# A helical minibinder on an EF-hand domain-containing protein

The binder covered a patch of strands and neighbouring loops on its target, an EF-hand domain-containing protein from a Deltaproteobacteria bacterium. The strands offered nonpolar and aromatic side chains, while the loops were rich in polar and charged ones.

Target sequence: MSIIDLTNMAMEDTFEATILPKGEEAKLRLINIVTGTDKNNEAYMMPFFESVDDPYCKEFGDYLPLPNSDMSPKKLNDSKNRINSFLAAFDIDGSKEIVIEEVRGNEGWAILGIGTDQSDQPVNKISRYSSGQ

Starting binder, 74 residues: SDLLKANYTPDELAQVIELVFNEAKAEDDLDIIESILKDLGVLIERARESSDADLRQFGKEMWMEAMAFKYSLQ

Structure prediction before any mutation:
């Protein structure tokens, strides 16, 4: 006789994938940095994050165009400022070559927003990085 | 749409994901690219939910690559 017994499995104690509220400060773990060039051959990096405290929160990333000599002074300054904030928040030394494998797992804080993924589904995004202080 | 309904082995799904992603990268029309990326998203989620650990990791990596590609268009 075959029996399926779920009585000790707490079947109502389930999680759905979550999106953290807009404006919430969250502790994040860096899971990867994707690098590449766009259609104009301009370099970028895109760090990806998971929530430290909510294992059901969808992963998400922050698209960071890298500084280059063709940028306007304002765009260049904004690029540098956001990258410096990311590096500082995740304890990454930007004065030397960054080895992605060595910085995976670093933790940091950020204020979150809500954007969309490649399939037009909601996902968190970075509003701004914070020092955690 | 038949691509989204087919049954694949893990290796076949990985190959289909790569082919669809390459089609998106080769396309110039933003509306067509977005349509391809929607289909790619379905295939990637199948990979991420697979019982095959290597396919799950591949799906996670492809999801990050597809997201970066989408943002590089903007």
């Amino acid at each position: 006789m075959s029996i399926i017994d779920l009585t000790n499995m707490a079947m109502e104690d389930t999680f759905e994938a979550t999106i953290l509220p807009k404006g919430e400060e969250a502790k994040l773990r860096l899971i990867n940095i994707v690098t590449g060039t766009d259609k104009n051959n301009e370099a970028y990096m895109m760090p990806f994050f998971e929530s430290v405290d909510d294992p059901y929160c969808k992963e998400f990333g922050d698209y960071l165009p890298l500084p280059n000599s063709d940028m306007s002074p304002k765009k260049l300054n904004d690029s540098k400022n956001r990258i410096n904030s990311f590096l500082a928040a995740f304890d990454i030394d930007g004065s030397k070559e960054i080895v992605i494998e060595e910085v995976r797992g670093n933790e940091g804080w950020a204020i979150l927003g809500i954007g969309t993924d490649q399939s037009d589904q909601p996902v968190n995004k970075i509003s701004r990085y914070s020092s955690g202080q | 749409s038949d691509l989204l309904k087919a049954n694949y082995t893990p290796d076949e799904l990985a190959q289909v994901i790569e082919l669809v992603f390459n089609e998106a990268k080769a396309e110039d029309d933003l509306d067509i690219i977005e349509s391809i990326l929607k289909d790619l998203g379905v295939l990637i989620e199948r990979a991420r939910e697979s019982s095959d650990a290597d396919l799950r990791q591949f799906g996670k990596e492809m999801w990050m690559e597809a997201m970066a590609f989408k943002y590089s268009l903007q």

All structures and outcomes here were computed predictions, and none was verified by experiment. Each variant was built on, and compared with, the best design so far, called the template.

## Helix 3 and the target's strands

The first variant had glutamate in place of Asp28, glutamine in place of Arg48 and histidine in place of Tyr71, and it matched the template in predicted binding. Position 28 made no steady contact either way. Gln48 gave up the salt bridge to target Glu59. His71 still lay against target Met46 and Tyr63 but lost the hydrogen bond to the Thr116 backbone, while binder Trp63 gained target Val123. Neither lost bond seemed essential, and the template stayed.

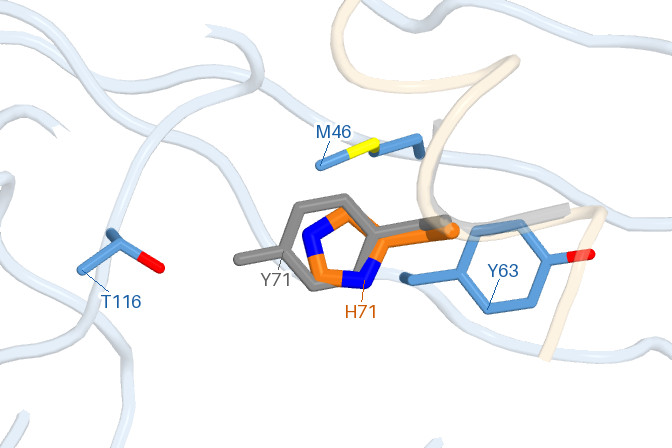
Histidine in place of Tyr71 near target Met46, Tyr63 and Thr116, with the old side chain gray, the new one orange and target residues blue. The close-ups each come from a single predicted structure, whose polar contacts are dashed; the discussion ignores those that don't recur across predictions.

With threonine in place of Leu37, tyrosine in place of Arg48 and leucine in place of Ala68, predicted affinity moved sharply downward. The variant could not be placed reliably on the target. Leu37 had only grazed the target, and Arg48 had paired with its Glu59. Ala68 had nestled against target Val34, Tyr44 and Met46, so crowding by leucine was one plausible cause.

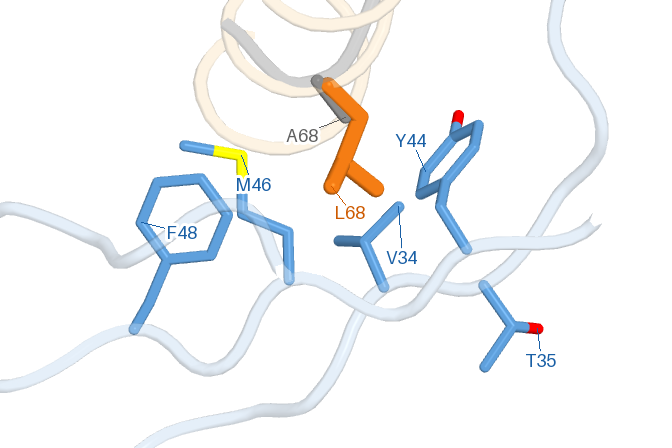
Leucine in place of Ala68, laid onto the earlier design's pose, with target Val34, Tyr44, Met46 and Phe48.

Following the introduction of phenylalanine in place of Lys60 and valine in place of both Met64 and Ala68, modelled binding was greatly reduced. Again the binder's position was uncertain. Lys60 had been marginal, but Met64 had covered target Ile31, Asn32 and Phe48. Valine is short, branched and less suited to helices, so it may have reached too little at 64 and taken too much room at 68.

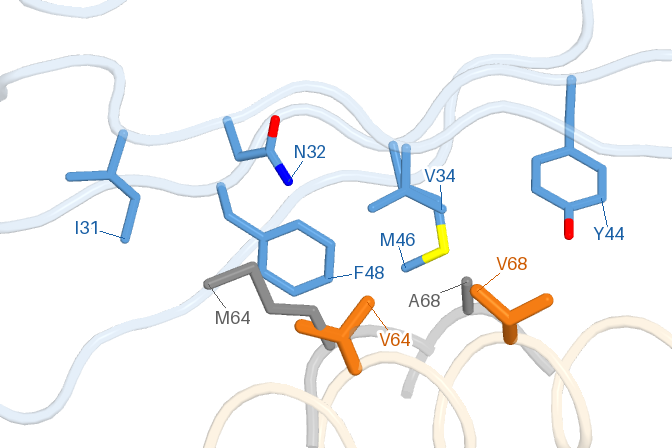
Valine in place of Met64 and Ala68, with target Ile31, Asn32, Val34, Tyr44, Met46 and Phe48.

The variant with glutamate in place of Ala66, modelled with the target, was seemingly no different as a binder. A faint contact with target Gln118 disappeared, along with binder Met67's packing against Asp117 and Gln118 and binder Tyr71's backbone-directed hydrogen bond. This edge apparently tolerated some loosening, and the template stayed.

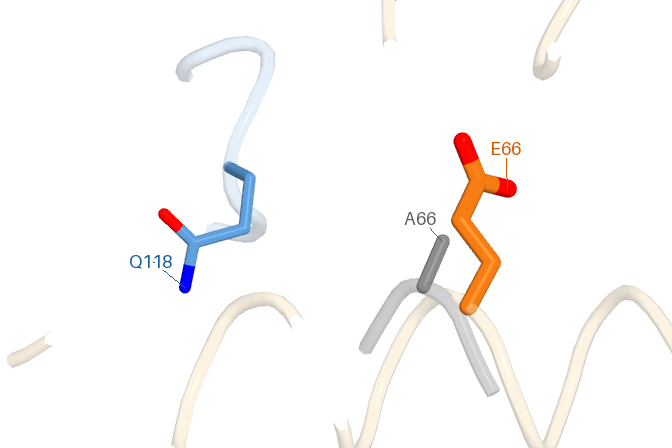
Glutamate in place of Ala66, beside target Gln118.

## The charged rim and the outer surface

In silico, the variant with isoleucine in place of Leu3, serine in place of Glu34 and aspartate in place of Glu49 improved on the template's affinity. None of these positions had held a steady contact. Ser34, in helix 2, now brushed target Asp120, and binder Lys38 settled against target Ser119. Removing a negative charge near Asp120 may have eased that approach, although no change was tested alone. All three were carried forward.

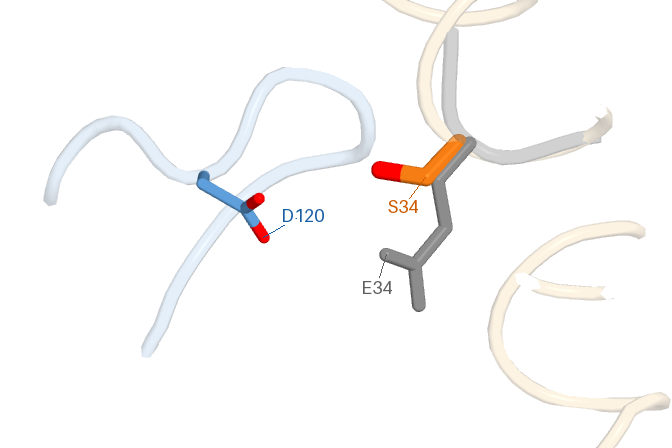
Serine in place of Glu34, near target Asp120.

Tyrosine in place of Trp63, in helix 3, was predicted to be favorable. Tryptophan had packed against target Phe48 and Glu59 and hydrogen-bonded to Gln118. Tyrosine instead lay against Lys58, Glu59 and Gln118 and hydrogen-bonded to the Glu59 backbone. Binder Glu45 gained a salt bridge with target Lys58, though binder Arg48 came near that same positive charge and Met67 left target Gln118. A smaller ring with a hydroxyl seemed to suit this polar rim, and the variant became the template.

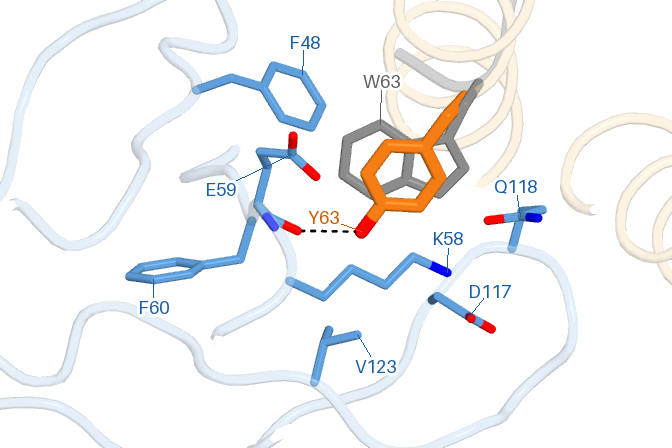
Tyrosine in place of Trp63, among target Phe48, Lys58, Glu59, Asp117 and Gln118.

A variant with glutamine in place of both Glu12 and Lys25, and valine in place of Leu55, matched the template in predicted binding. These positions, two in helix 1 and one in helix 3, had no lasting target contact before or after. The changes were not kept.

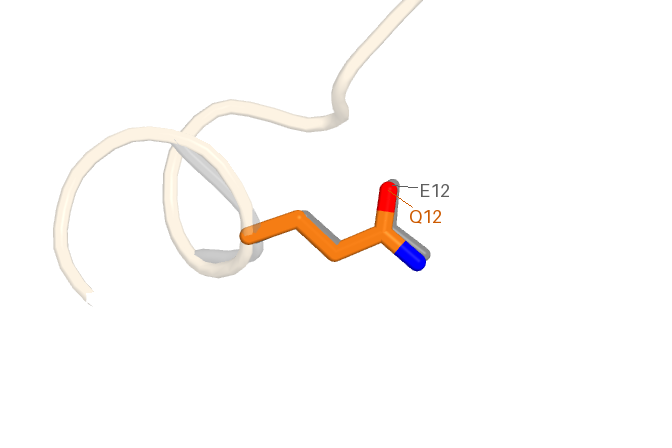
Glutamine in place of Glu12, with no target residue close enough to draw.

## Along the length of helix 3

With asparagine in place of Glu65, phenylalanine in place of Met67 and aspartate in place of Leu73, computed affinity moved downward. Position 65 still only skimmed target Val34. Phe67 kept methionine's contacts with target Met46, Phe48 and Asp117 and added Phe60 and Val123. Asp73 replaced a backbone hydrogen bond to target Lys39 with packing and a salt bridge. These richer contacts did not explain the decline, and the template stayed.

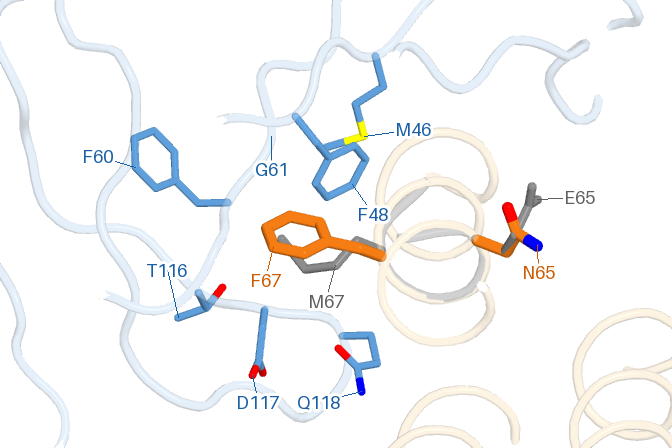
Phenylalanine in place of Met67 and asparagine in place of Glu65, with target Met46, Phe48, Phe60 and Asp117.

Following the change to leucine in place of Glu61, modelled binding was essentially unaltered. Glutamate had made no steady contact, and leucine only just reached target Asn32, probably burying too little surface to matter. It was not kept.

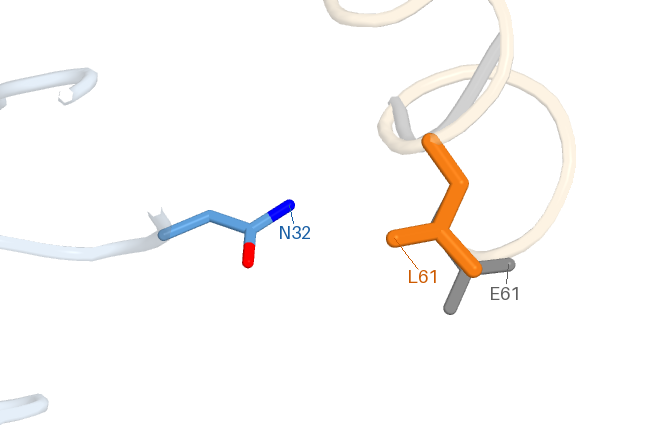
Leucine in place of Glu61, near target Asn32.

## The Gln118–Ser119 loop and the surrounding interface

The variant with aspartate in place of Gly41, in helix 2, was seemingly a weaker binder in the model. Glycine had lightly met target Gln118 and Ser119. Aspartate hydrogen-bonded to both, but it brought its charge near target Asp117, and binder Leu37 lost its backbone hydrogen bond to Ser119. The added side chain may have disturbed the close fit of helix against loop, with repulsion a further cost.

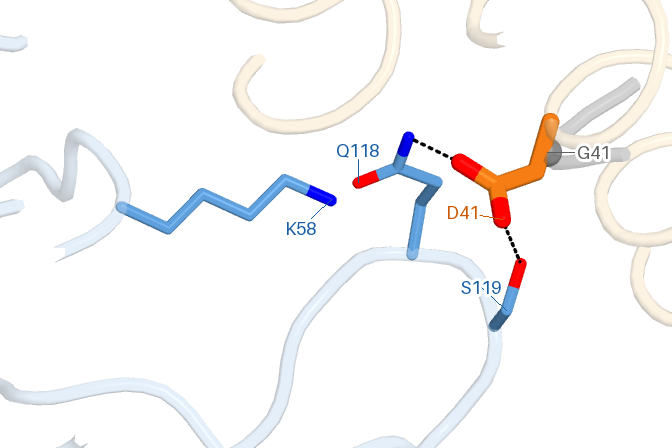
Aspartate in place of Gly41, with target Lys58, Gln118 and Ser119.

In silico, glutamine in place of Glu12, this time alone, left affinity on par with the template. Neither side chain engaged the target, and glutamate stayed.

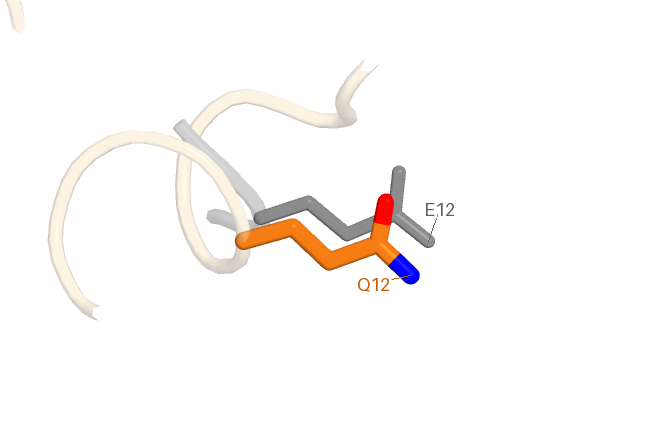
Glutamine in place of Glu12, too far from the target for any of its residues to be drawn.

Lysine in place of both Glu45 and binder Tyr63, together with valine in place of Ala68, was predicted to be strongly unfavorable. No dependable arrangement of the complex emerged. Both replaced rim residues had touched target Lys58, which two new lysines might repel, and valine may have crowded target Val34 and Tyr44. Their shares could not be separated.

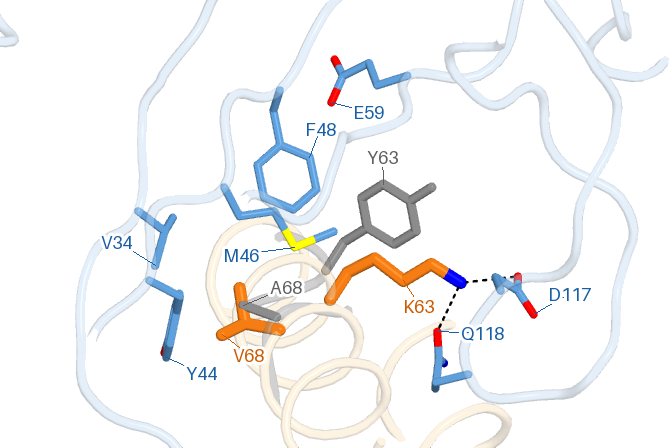
Lysine in place of binder Tyr63 and valine in place of Ala68, with target Val34, Tyr44, Phe48, Glu59 and Gln118.

The variant with glutamate in place of Arg48, leucine in place of Met64 and aspartate in place of Ala66 fell far short of the template in predicted binding. Its placement was too uncertain to assign contacts. Glu48 could have repelled target Glu59, arginine's former partner, and leucine may have fitted target Asn32 and Phe48 less well than flexible methionine. Ala66 had rested against target Gln118, though glutamate had been tolerated at 66 earlier.

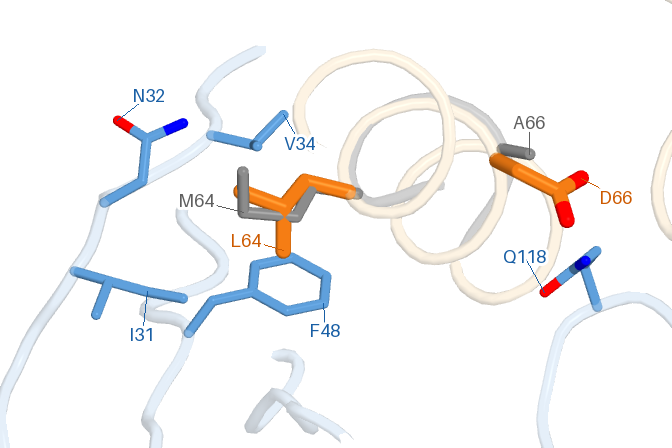
Leucine in place of Met64 and aspartate in place of Ala66, laid onto the earlier design's pose, with target Ile31, Asn32, Phe48 and Gln118.

With leucine in place of Gly41, predicted affinity moved steeply downward. Leucine packed against target Gln118, and binder Ala68 picked up target Met46. However, binder Leu37 and Lys38 lost their hold on target Ser119, and binder Tyr63 lost its hydrogen bond to the Glu59 backbone. Since both a charged and a nonpolar replacement broke Leu37's bond, lack of room was the likeliest shared problem.

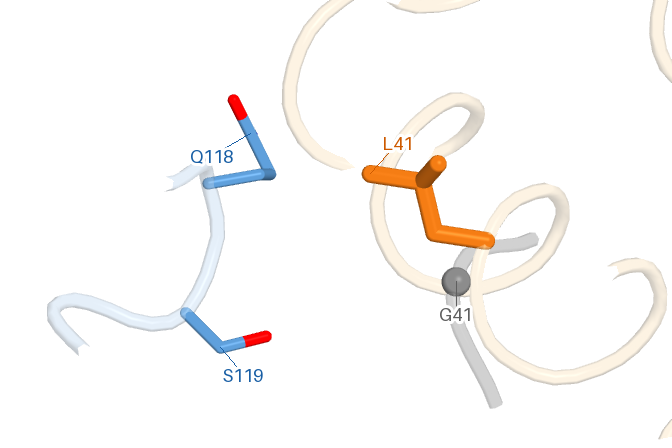
Leucine in place of Gly41, beside target Gln118 and Ser119.

Following the introduction of glutamine in place of Leu37, asparagine in place of Lys60 and arginine in place of Lys70, modelled binding was much reduced. Gln37 lay against target Gln118 and no longer made the backbone hydrogen bond to Ser119. Asn60 lost a salt bridge to target Glu59. Arg70 still hydrogen-bonded to target Thr116 but lacked lysine's salt bridge to Asp120 and its bond to the Asp117 backbone. The combined loss of polar anchors may explain the drop.

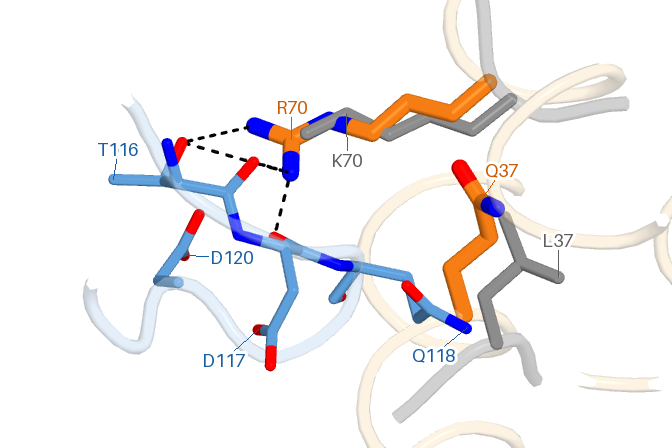
Arginine in place of Lys70 and glutamine in place of Leu37, with target Thr116, Asp117, Gln118 and Asp120.

The variant with aspartate in place of Glu65, glycine in place of Ala68 and asparagine in place of Gln74 was seemingly a weaker binder when modelled. Position 65 remained marginal, and position 74 lost a faint contact with target Lys39. Gly68 made a backbone hydrogen bond to target Tyr44 but gave up alanine's packing against Val34 and Tyr44. The missing methyl group may have cost both fit and helix stability.

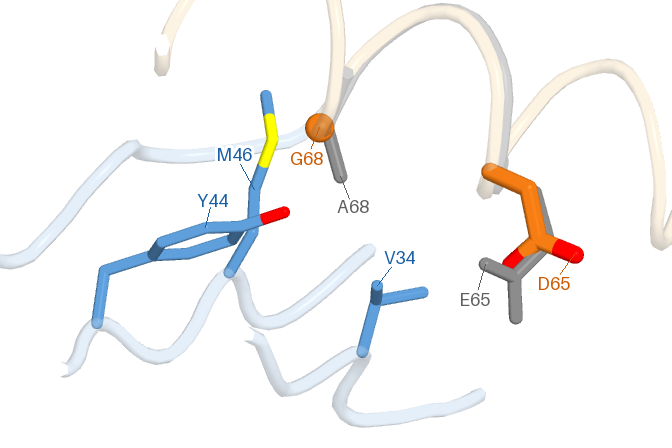
Glycine in place of Ala68 and aspartate in place of Glu65, with target Val34, Tyr44 and Met46.

## The interface as a whole

The best design carried isoleucine in place of Leu3, serine in place of Glu34, aspartate in place of Glu49 and tyrosine in place of Trp63. It was predicted to bind far better than the starting binder, through a confidently modelled interface.

Final binder: SDILKANYTPDELAQVIELVFNEAKAEDDLDIISSILKDLGVLIERARDSSDADLRQFGKEMYMEAMAFKYSLQ

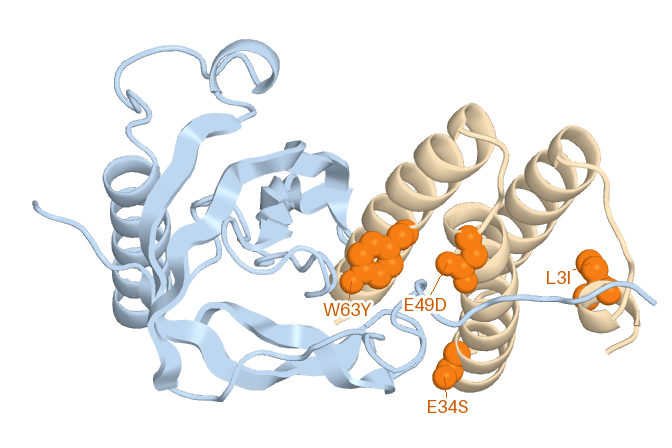
The final complex, with the target pale blue, the binder pale orange and side chains that differ from the start as orange spheres.

The predictions favored a largely nonpolar helix 3 face, with binder Met64, Met67, Ala68 and Tyr71 covering target Val34, Tyr44, Met46 and Phe48. Alanine appeared to be the size that suited position 68, although its replacements always came with other changes.

At the rim, the predictions favored tyrosine at binder position 63 and complementary charges: binder Glu45 facing target Lys58, Arg48 and Lys60 facing Glu59, and Lys70 facing Asp120. Beside the target's Gln118–Ser119 loop, they favored glycine at binder position 41 and an intact backbone hydrogen bond from Leu37. They argued against adding a side chain at 41 and, less directly, against bulk at 68 or charge reversals facing target Lys58 and Glu59.